Target, the transcription regulator PadR N-terminal domain-containing protein from bacteria: MAPPERERSPLAHMRRGLIEFCVLTLLSGRDRYAVELVQVLARHDLIAGEGTIYPLLSRLRKQGLVTTAWQESQTGPPRRYYGLTSDGVGALARFSSDWAALSGSVDEIIRGKGDIA

Starting minibinder: SLAEKFKKILERVAEEMIEKGDYSEEGLQDAADKVEAEVFALGREEGVSDDTAYRIYFILFKGLKQLRRDGKVDFSYVLYKIKKLL

All structures here are predicted, and every outcome is computed from them rather than measured.

## Trial 1

Changing the binder's glutamate 26 to tryptophan and phenylalanine 61 to alanine is predicted to destabilize the complex severely. In the starting design, Glu26 in helix 2 forms a salt bridge with the target's Arg61, and Phe61 in helix 3 rests against the target's Trp70. The variant gives up both the charge and the ring, and cannot be placed reliably on the target. Either change could be responsible. The starting design remains the parent.

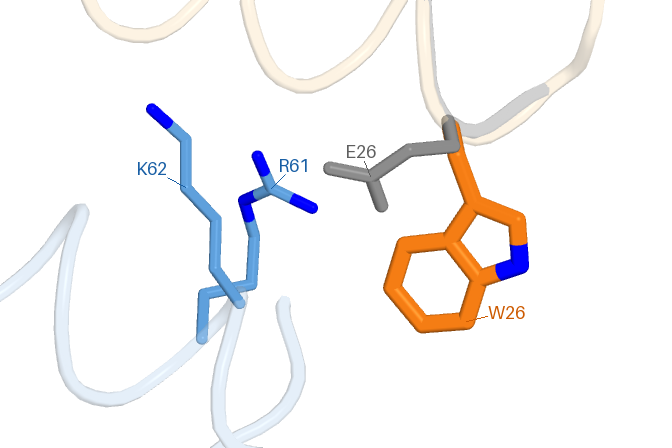
Glutamate 26 to tryptophan, overlaid on the parent's pose near target Arg61 and Lys62, with the old side chain gray, the new one orange and target residues blue. Here and below, any dashes link polar atoms that lie close in one sampled model; a bond that most other predictions lack is treated as absent in the text.

## Trial 2

Aspartate 30 to asparagine, together with phenylalanine 61 to tyrosine, is predicted to strengthen binding. In helix 2, Asp30 packs against the target's Lys62 and pairs with its charge, whereas the neutral Asn30 hydrogen-bonds to the target's Arg61. Tyr61 preserves the aromatic contact with target Trp70, and the binder's Tyr54 gains a contact with target Tyr33. The benefit cannot be assigned to one change, and both carry forward into the new parent.

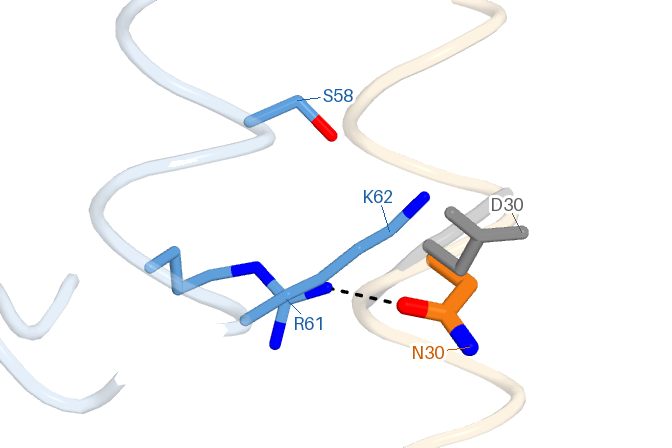
Aspartate 30 to asparagine, with target Ser58, Arg61 and Lys62.

## Trial 3

Tyrosine 61 to leucine is expected to hurt badly. The parent's Tyr61 lies against Trp70 on a target strand, but with leucine there the model finds no dependable binding arrangement. Leucine is hydrophobic too, so the result suggests that this site needs the reach or flat face of an aromatic ring. Tyr61 stays.

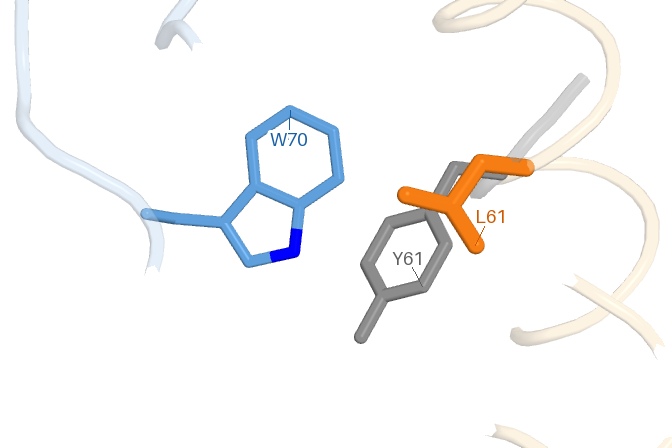
Tyrosine 61 to leucine, beside target Trp70.

## Trial 4

With tyrosine 61 changed to lysine, binding is predicted to weaken sharply. The ring that meets target Trp70 is gone, and the binder's placement becomes uncertain. Lysine can lie along a tryptophan, but its flexible, charged chain appears to be a poor substitute here. Like the leucine result, this points to a need for an aromatic residue, and the parent keeps its tyrosine.

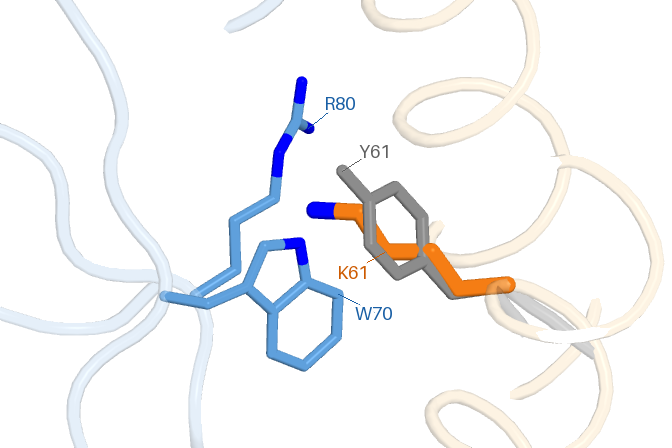
Tyrosine 61 to lysine, superimposed on the parent's pose near target Trp70 and Arg80.

## Trial 5

Changing tyrosine 57 to glutamate in helix 3 is predicted to stabilize the complex. Tyr57 packs against the target's Trp70 and Arg80, and Glu57 retains only the Trp70 contact. Elsewhere, binder Asp33 now packs against target Arg61, and binder Tyr54 gains a hydrogen bond to the backbone of target Val35. A negative charge may suit the surroundings of Arg80, although no salt bridge from Glu57 appears. This variant becomes the parent.

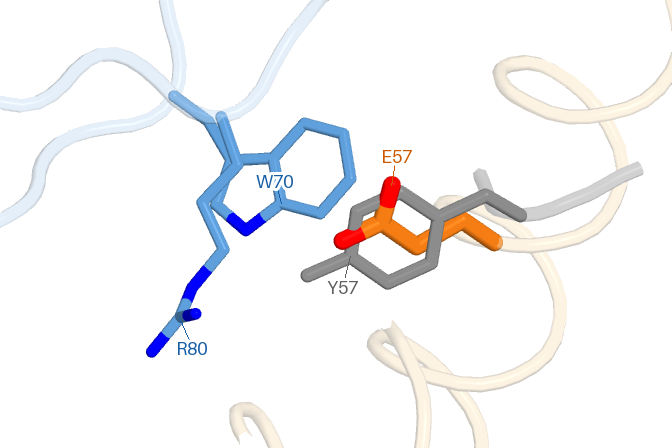
Tyrosine 57 to glutamate, with target Trp70 and Arg80.

## Trial 6

Alanine 37 to glutamate is expected to make little difference. This helix 2 position faces the target's Tyr54, and the longer glutamate also reaches the neighboring Pro55. Meanwhile, binder Asp33 loses its packing against target Arg61, as does binder Glu36 against target Tyr82. The gain and losses may offset each other. Ala37 is retained.

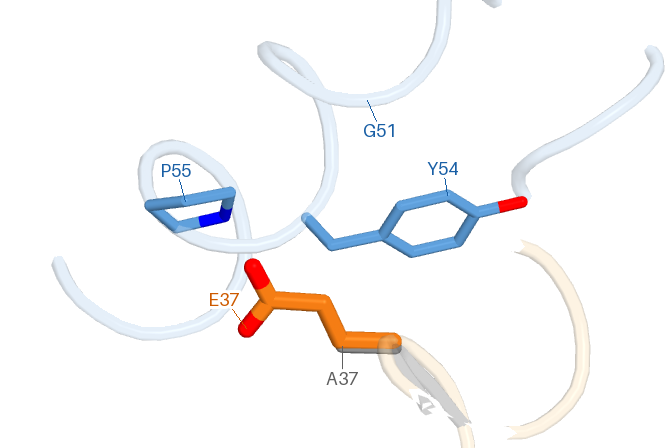
Alanine 37 to glutamate, near target Gly51, Tyr54 and Pro55.

## Trial 7

Replacing glutamine 29 with glycine leaves predicted binding about the same. From helix 2, Gln29 packs against the target's Arg61 and hydrogen-bonds to its Thr68 and Arg80, while glycine only grazes the two arginines. The contacts do not explain why so much can be removed at so little cost, though exposed hydrogen bonds often add little because water competes for them. The parent keeps Gln29.

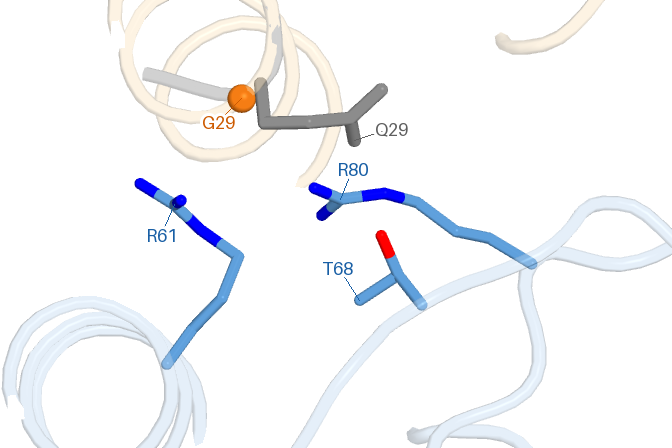
Glutamine 29 to glycine, with target Arg61, Thr68 and Arg80.

## Trial 8

The binder's tyrosine 54 to phenylalanine is predicted to be roughly neutral. Both rings extend from helix 3 to the target's Tyr33, Val35, Pro77 and Arg79. Without the hydroxyl, the hydrogen bond to the Val35 backbone disappears. Binder Asp50 also loses contact with Val35, and binder Asp51 loses its salt bridge to Arg79. The retained packing seems to be sufficient, but the change is not adopted.

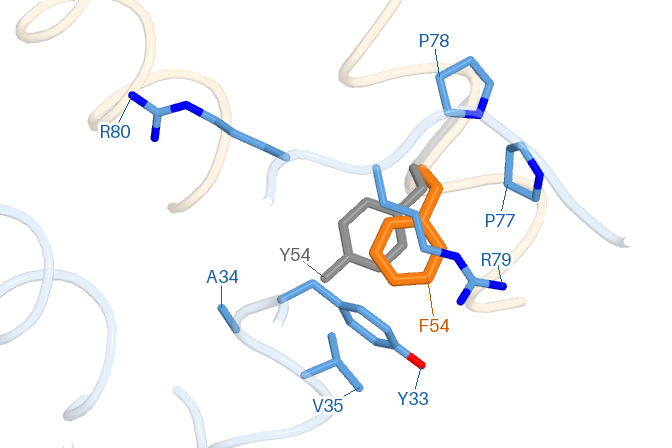
Binder tyrosine 54 to phenylalanine, among target Tyr33, Val35, Pro77 and Arg79.

## Trial 9

Arginine 44 to lysine is expected neither to help nor to hurt appreciably. Arg44 in helix 2 both packs against the target's Glu50 and forms a salt bridge with it. Lysine keeps the salt bridge without the packing, and binder Glu36 no longer packs against target Tyr82. Arginine's broader tip therefore appears unnecessary here. The parent is unchanged.

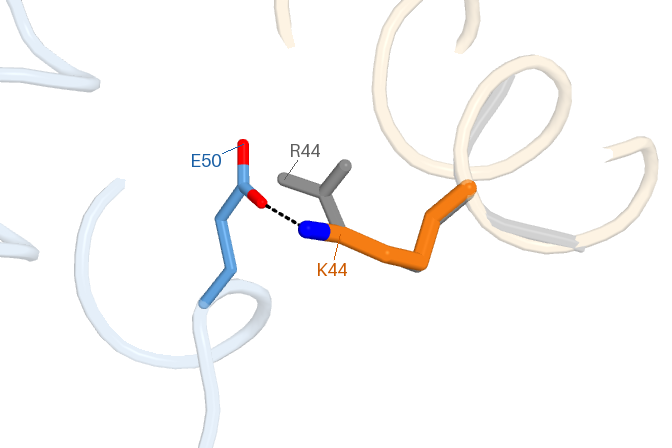
Arginine 44 to lysine, opposite target Glu50.

## Trial 10

Together, lysine 8 to arginine and aspartate 50 to asparagine have little predicted effect on stability. Position 8 in helix 1 makes no consistent contact with the target in either form. In helix 3, Asn50 touches target Val35 just as Asp50 does, plausibly because contact with a valine depends on shape more than charge. Neither change is kept.

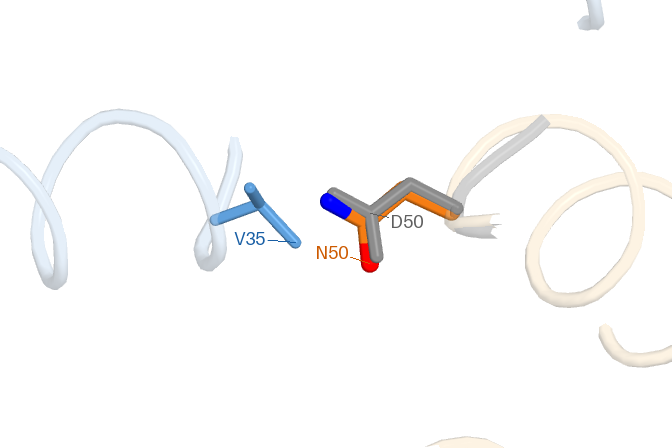
Aspartate 50 to asparagine, next to target Val35.

## Trial 11

Changing asparagine 30 to glutamine is predicted to weaken binding greatly. Asn30 hydrogen-bonds to Arg61 on a target helix, whereas Gln30 makes only glancing contact with Arg61 and Lys62. The amide is the same, but an extra methylene probably carries it out of position. Since aspartate also supports a modelled complex, a short side chain seems to be what fits. Asn30 stays.

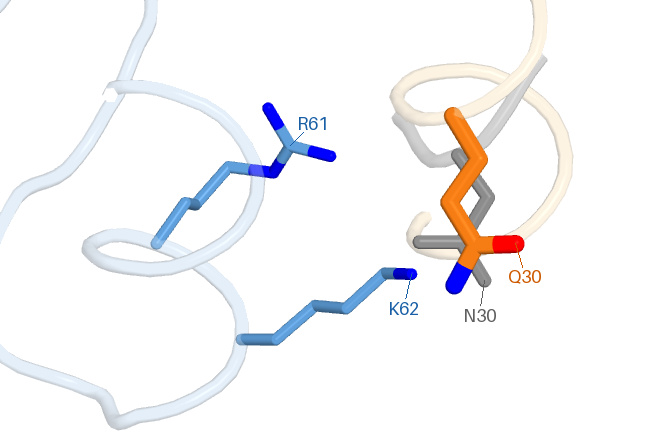
Asparagine 30 to glutamine, with target Arg61 and Lys62.

## Trial 12

Alanine 32 to valine, combined with glutamate 36 to asparagine, is predicted to destabilize the complex substantially. Both lie in helix 2. Val32 packs against the target's Arg80, which alanine only brushes. Glu36 forms a salt bridge with Arg80, hydrogen-bonds to target Tyr82 and packs against both Tyr82 and target Tyr54. Asn36 keeps only the Tyr54 contact.

The binder also loses the hydrogen bond from Gln29 to target Thr68, and the packing of Asp50 and Asp51 against target Val35 and Pro77. Removing the glutamate is a plausible cause, but the valine may contribute. Both changes are dropped.

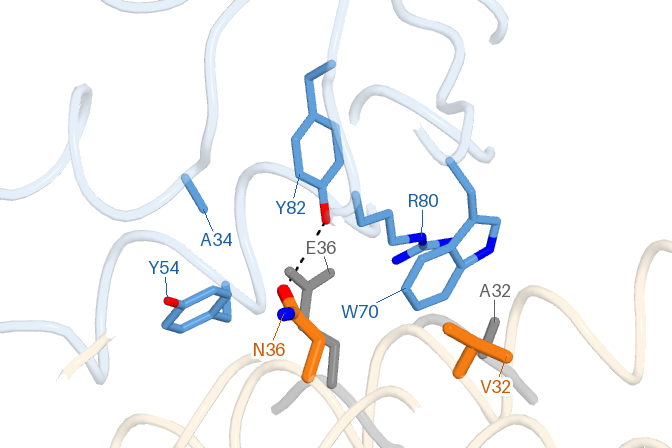
Glutamate 36 to asparagine and alanine 32 to valine, near target Tyr54, Arg80 and Tyr82.

## Trial 13

Glutamate 57 to lysine is expected to hurt severely. Glu57 sits against the target's Trp70, and with lysine the model no longer settles on a credible complex. Repulsion from the nearby target Arg80 is a reasonable inference, because it fits the whole series: negative glutamate is favored, neutral tyrosine is accommodated and positive lysine is disfavored. The parent retains Glu57.

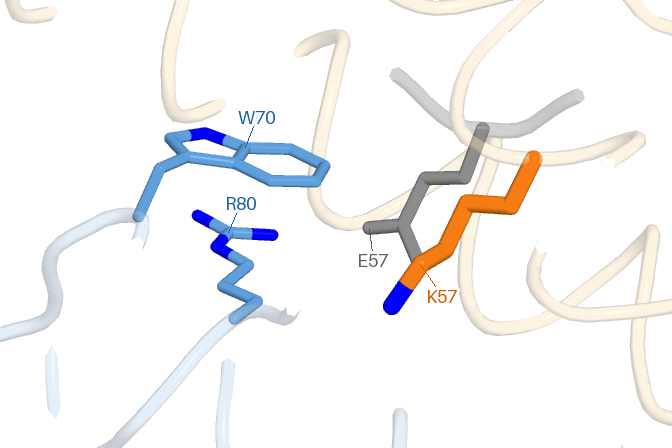
Glutamate 57 to lysine, with target Trp70 and Arg80.

## Trial 14

Predicted binding holds about steady when the binder's tyrosine 54 changes to leucine. Leucine still packs against target Tyr33, Pro77 and Arg79, but loses both the packing and the backbone hydrogen bond with Val35. The salt bridge from binder Asp51 to Arg79 also goes, as it does with phenylalanine. Hydrophobic bulk against these target residues appears adequate, with or without a ring. Tyr54 remains in the parent.

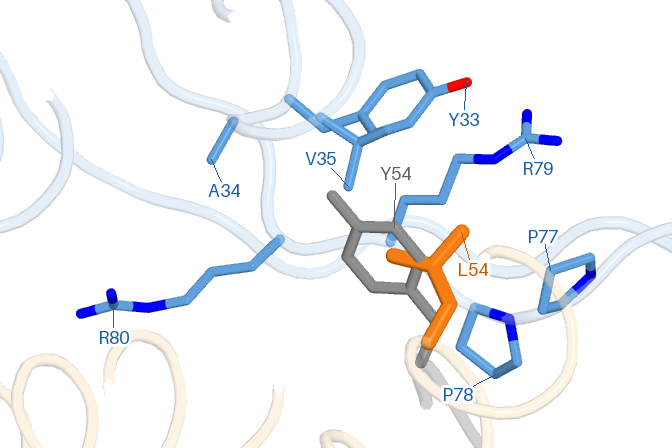
Binder tyrosine 54 to leucine, among target Tyr33, Val35, Pro77 and Arg79.

## Trial 15

Shortening glutamate 36 to aspartate is predicted to weaken binding. Asp36 maintains the salt bridge to target Arg80 and the contact with target Tyr54, but neither packs against nor hydrogen-bonds to Tyr82. Binder Asp33 also loses its packing against target Arg61. With the charge preserved, the cost probably comes from reach, since glutamate can engage Arg80 and Tyr82 at once. Glu36 stays.

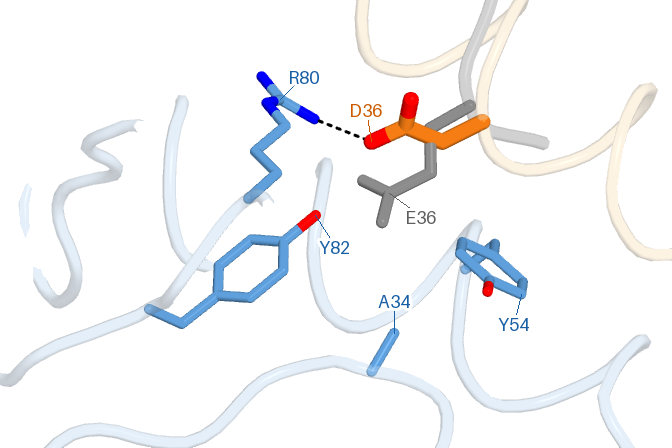
Glutamate 36 to aspartate, with target Tyr54, Arg80 and Tyr82.

## Trial 16

Pairing alanine 37 to glutamate with arginine 44 to aspartate leaves the predicted stability essentially unchanged. Glu37 again touches target Tyr54 and Pro55. Asp44 replaces the salt bridge to target Glu50 with a close approach of like charges, and binder Asp50 now lies near Glu50 too. Binder Tyr54 gains a hydrogen bond to the backbone of target Ala34, while binder Glu36 loses its packing against target Tyr82.

Because Glu37 alone is also neutral, the Arg44 salt bridge appears dispensable. Neither change carries forward.

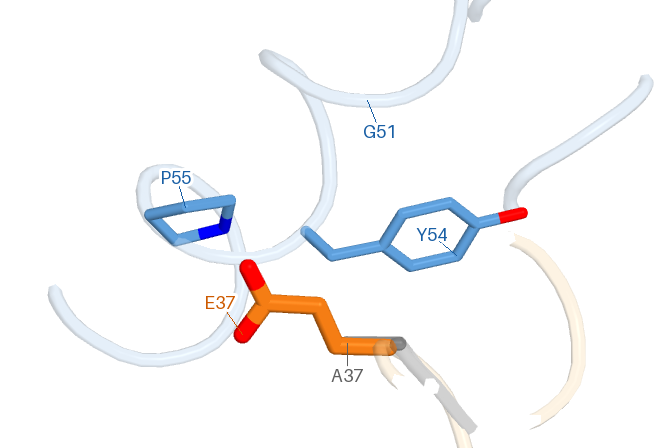
Alanine 37 to glutamate, beside target Gly51, Tyr54 and Pro55.

## Trial 17

Arginine 44 to tyrosine is expected to have little effect. Tyrosine packs against target Glu50 and offers it a hydrogen bond in place of the salt bridge, while binder Glu36 again loses its packing against target Tyr82. Positive, negative and aromatic residues all fare similarly at position 44, which suggests it contributes little. Arg44 is kept.

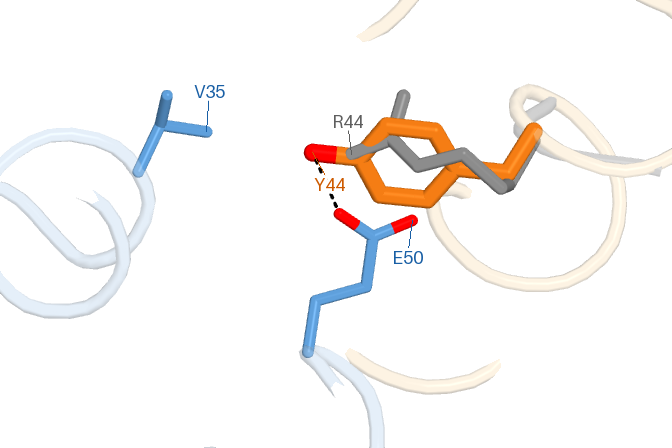
Arginine 44 to tyrosine, near target Val35 and Glu50.

## Trial 18

Changing aspartate 50 to isoleucine is predicted to leave binding much as it is. Isoleucine touches target Val35, as aspartate does, and should be the better chemical match. However, the binder loses the salt bridge from Arg44 to target Glu50 and the packing of Glu36 against target Tyr82. Any hydrophobic gain may be small or offset, and the parent keeps Asp50.

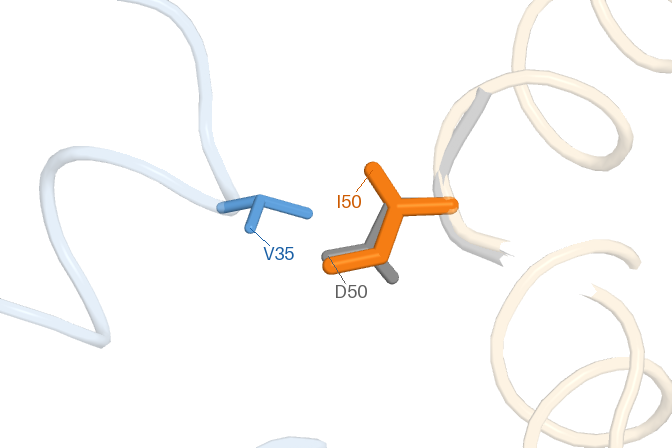
Aspartate 50 to isoleucine, against target Val35.

## What the target favors

The best design overall is the parent from trial 5, which carries aspartate 30 to asparagine, tyrosine 57 to glutamate and phenylalanine 61 to tyrosine. It is predicted to bind far better than the starting design, and its interface is modelled with confidence.

Final sequence: SLAEKFKKILERVAEEMIEKGDYSEEGLQNAADKVEAEVFALGREEGVSDDTAYRIEFILYKGLKQLRRDGKVDFSYVLYKIKKLL

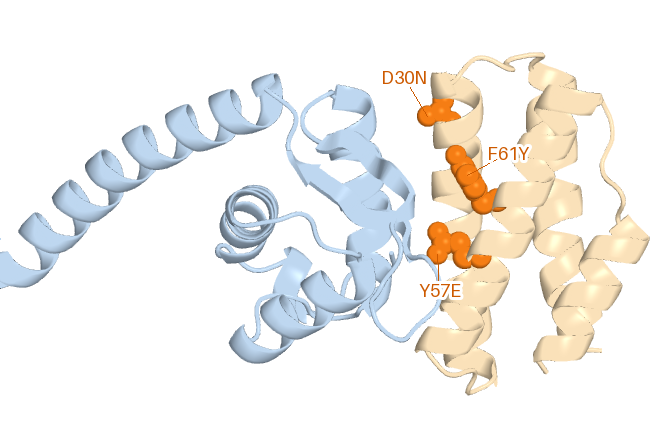
The whole final complex, with the target pale blue, the binder pale orange and side chains that differ from the start as orange spheres.

On binder helix 3, the predictions favor an aromatic residue at position 61 against target Trp70, and glutamate at 57 near Trp70 and Arg80. Position 54 accepts tyrosine, phenylalanine or leucine against target Tyr33, Pro77 and Arg79.

On helix 2, they favor a short polar residue such as asparagine at 30, facing target Arg61, and glutamate at 36, long enough to reach both Arg80 and Tyr82. Binder Glu26 and Asp33 add salt bridges to this arginine-rich surface, while Phe40 packs against target Val35 and Tyr54, and Phe58 in helix 3 against Trp70 and Pro78. None of these four is tested alone, so their importance is inferred from contacts.

Binder positions 29, 37, 44 and 50 tolerate the changes tried without a predicted gain. The predictions argue against leucine or lysine at 61, a positive charge at 57, lengthening residue 30 and shortening residue 36.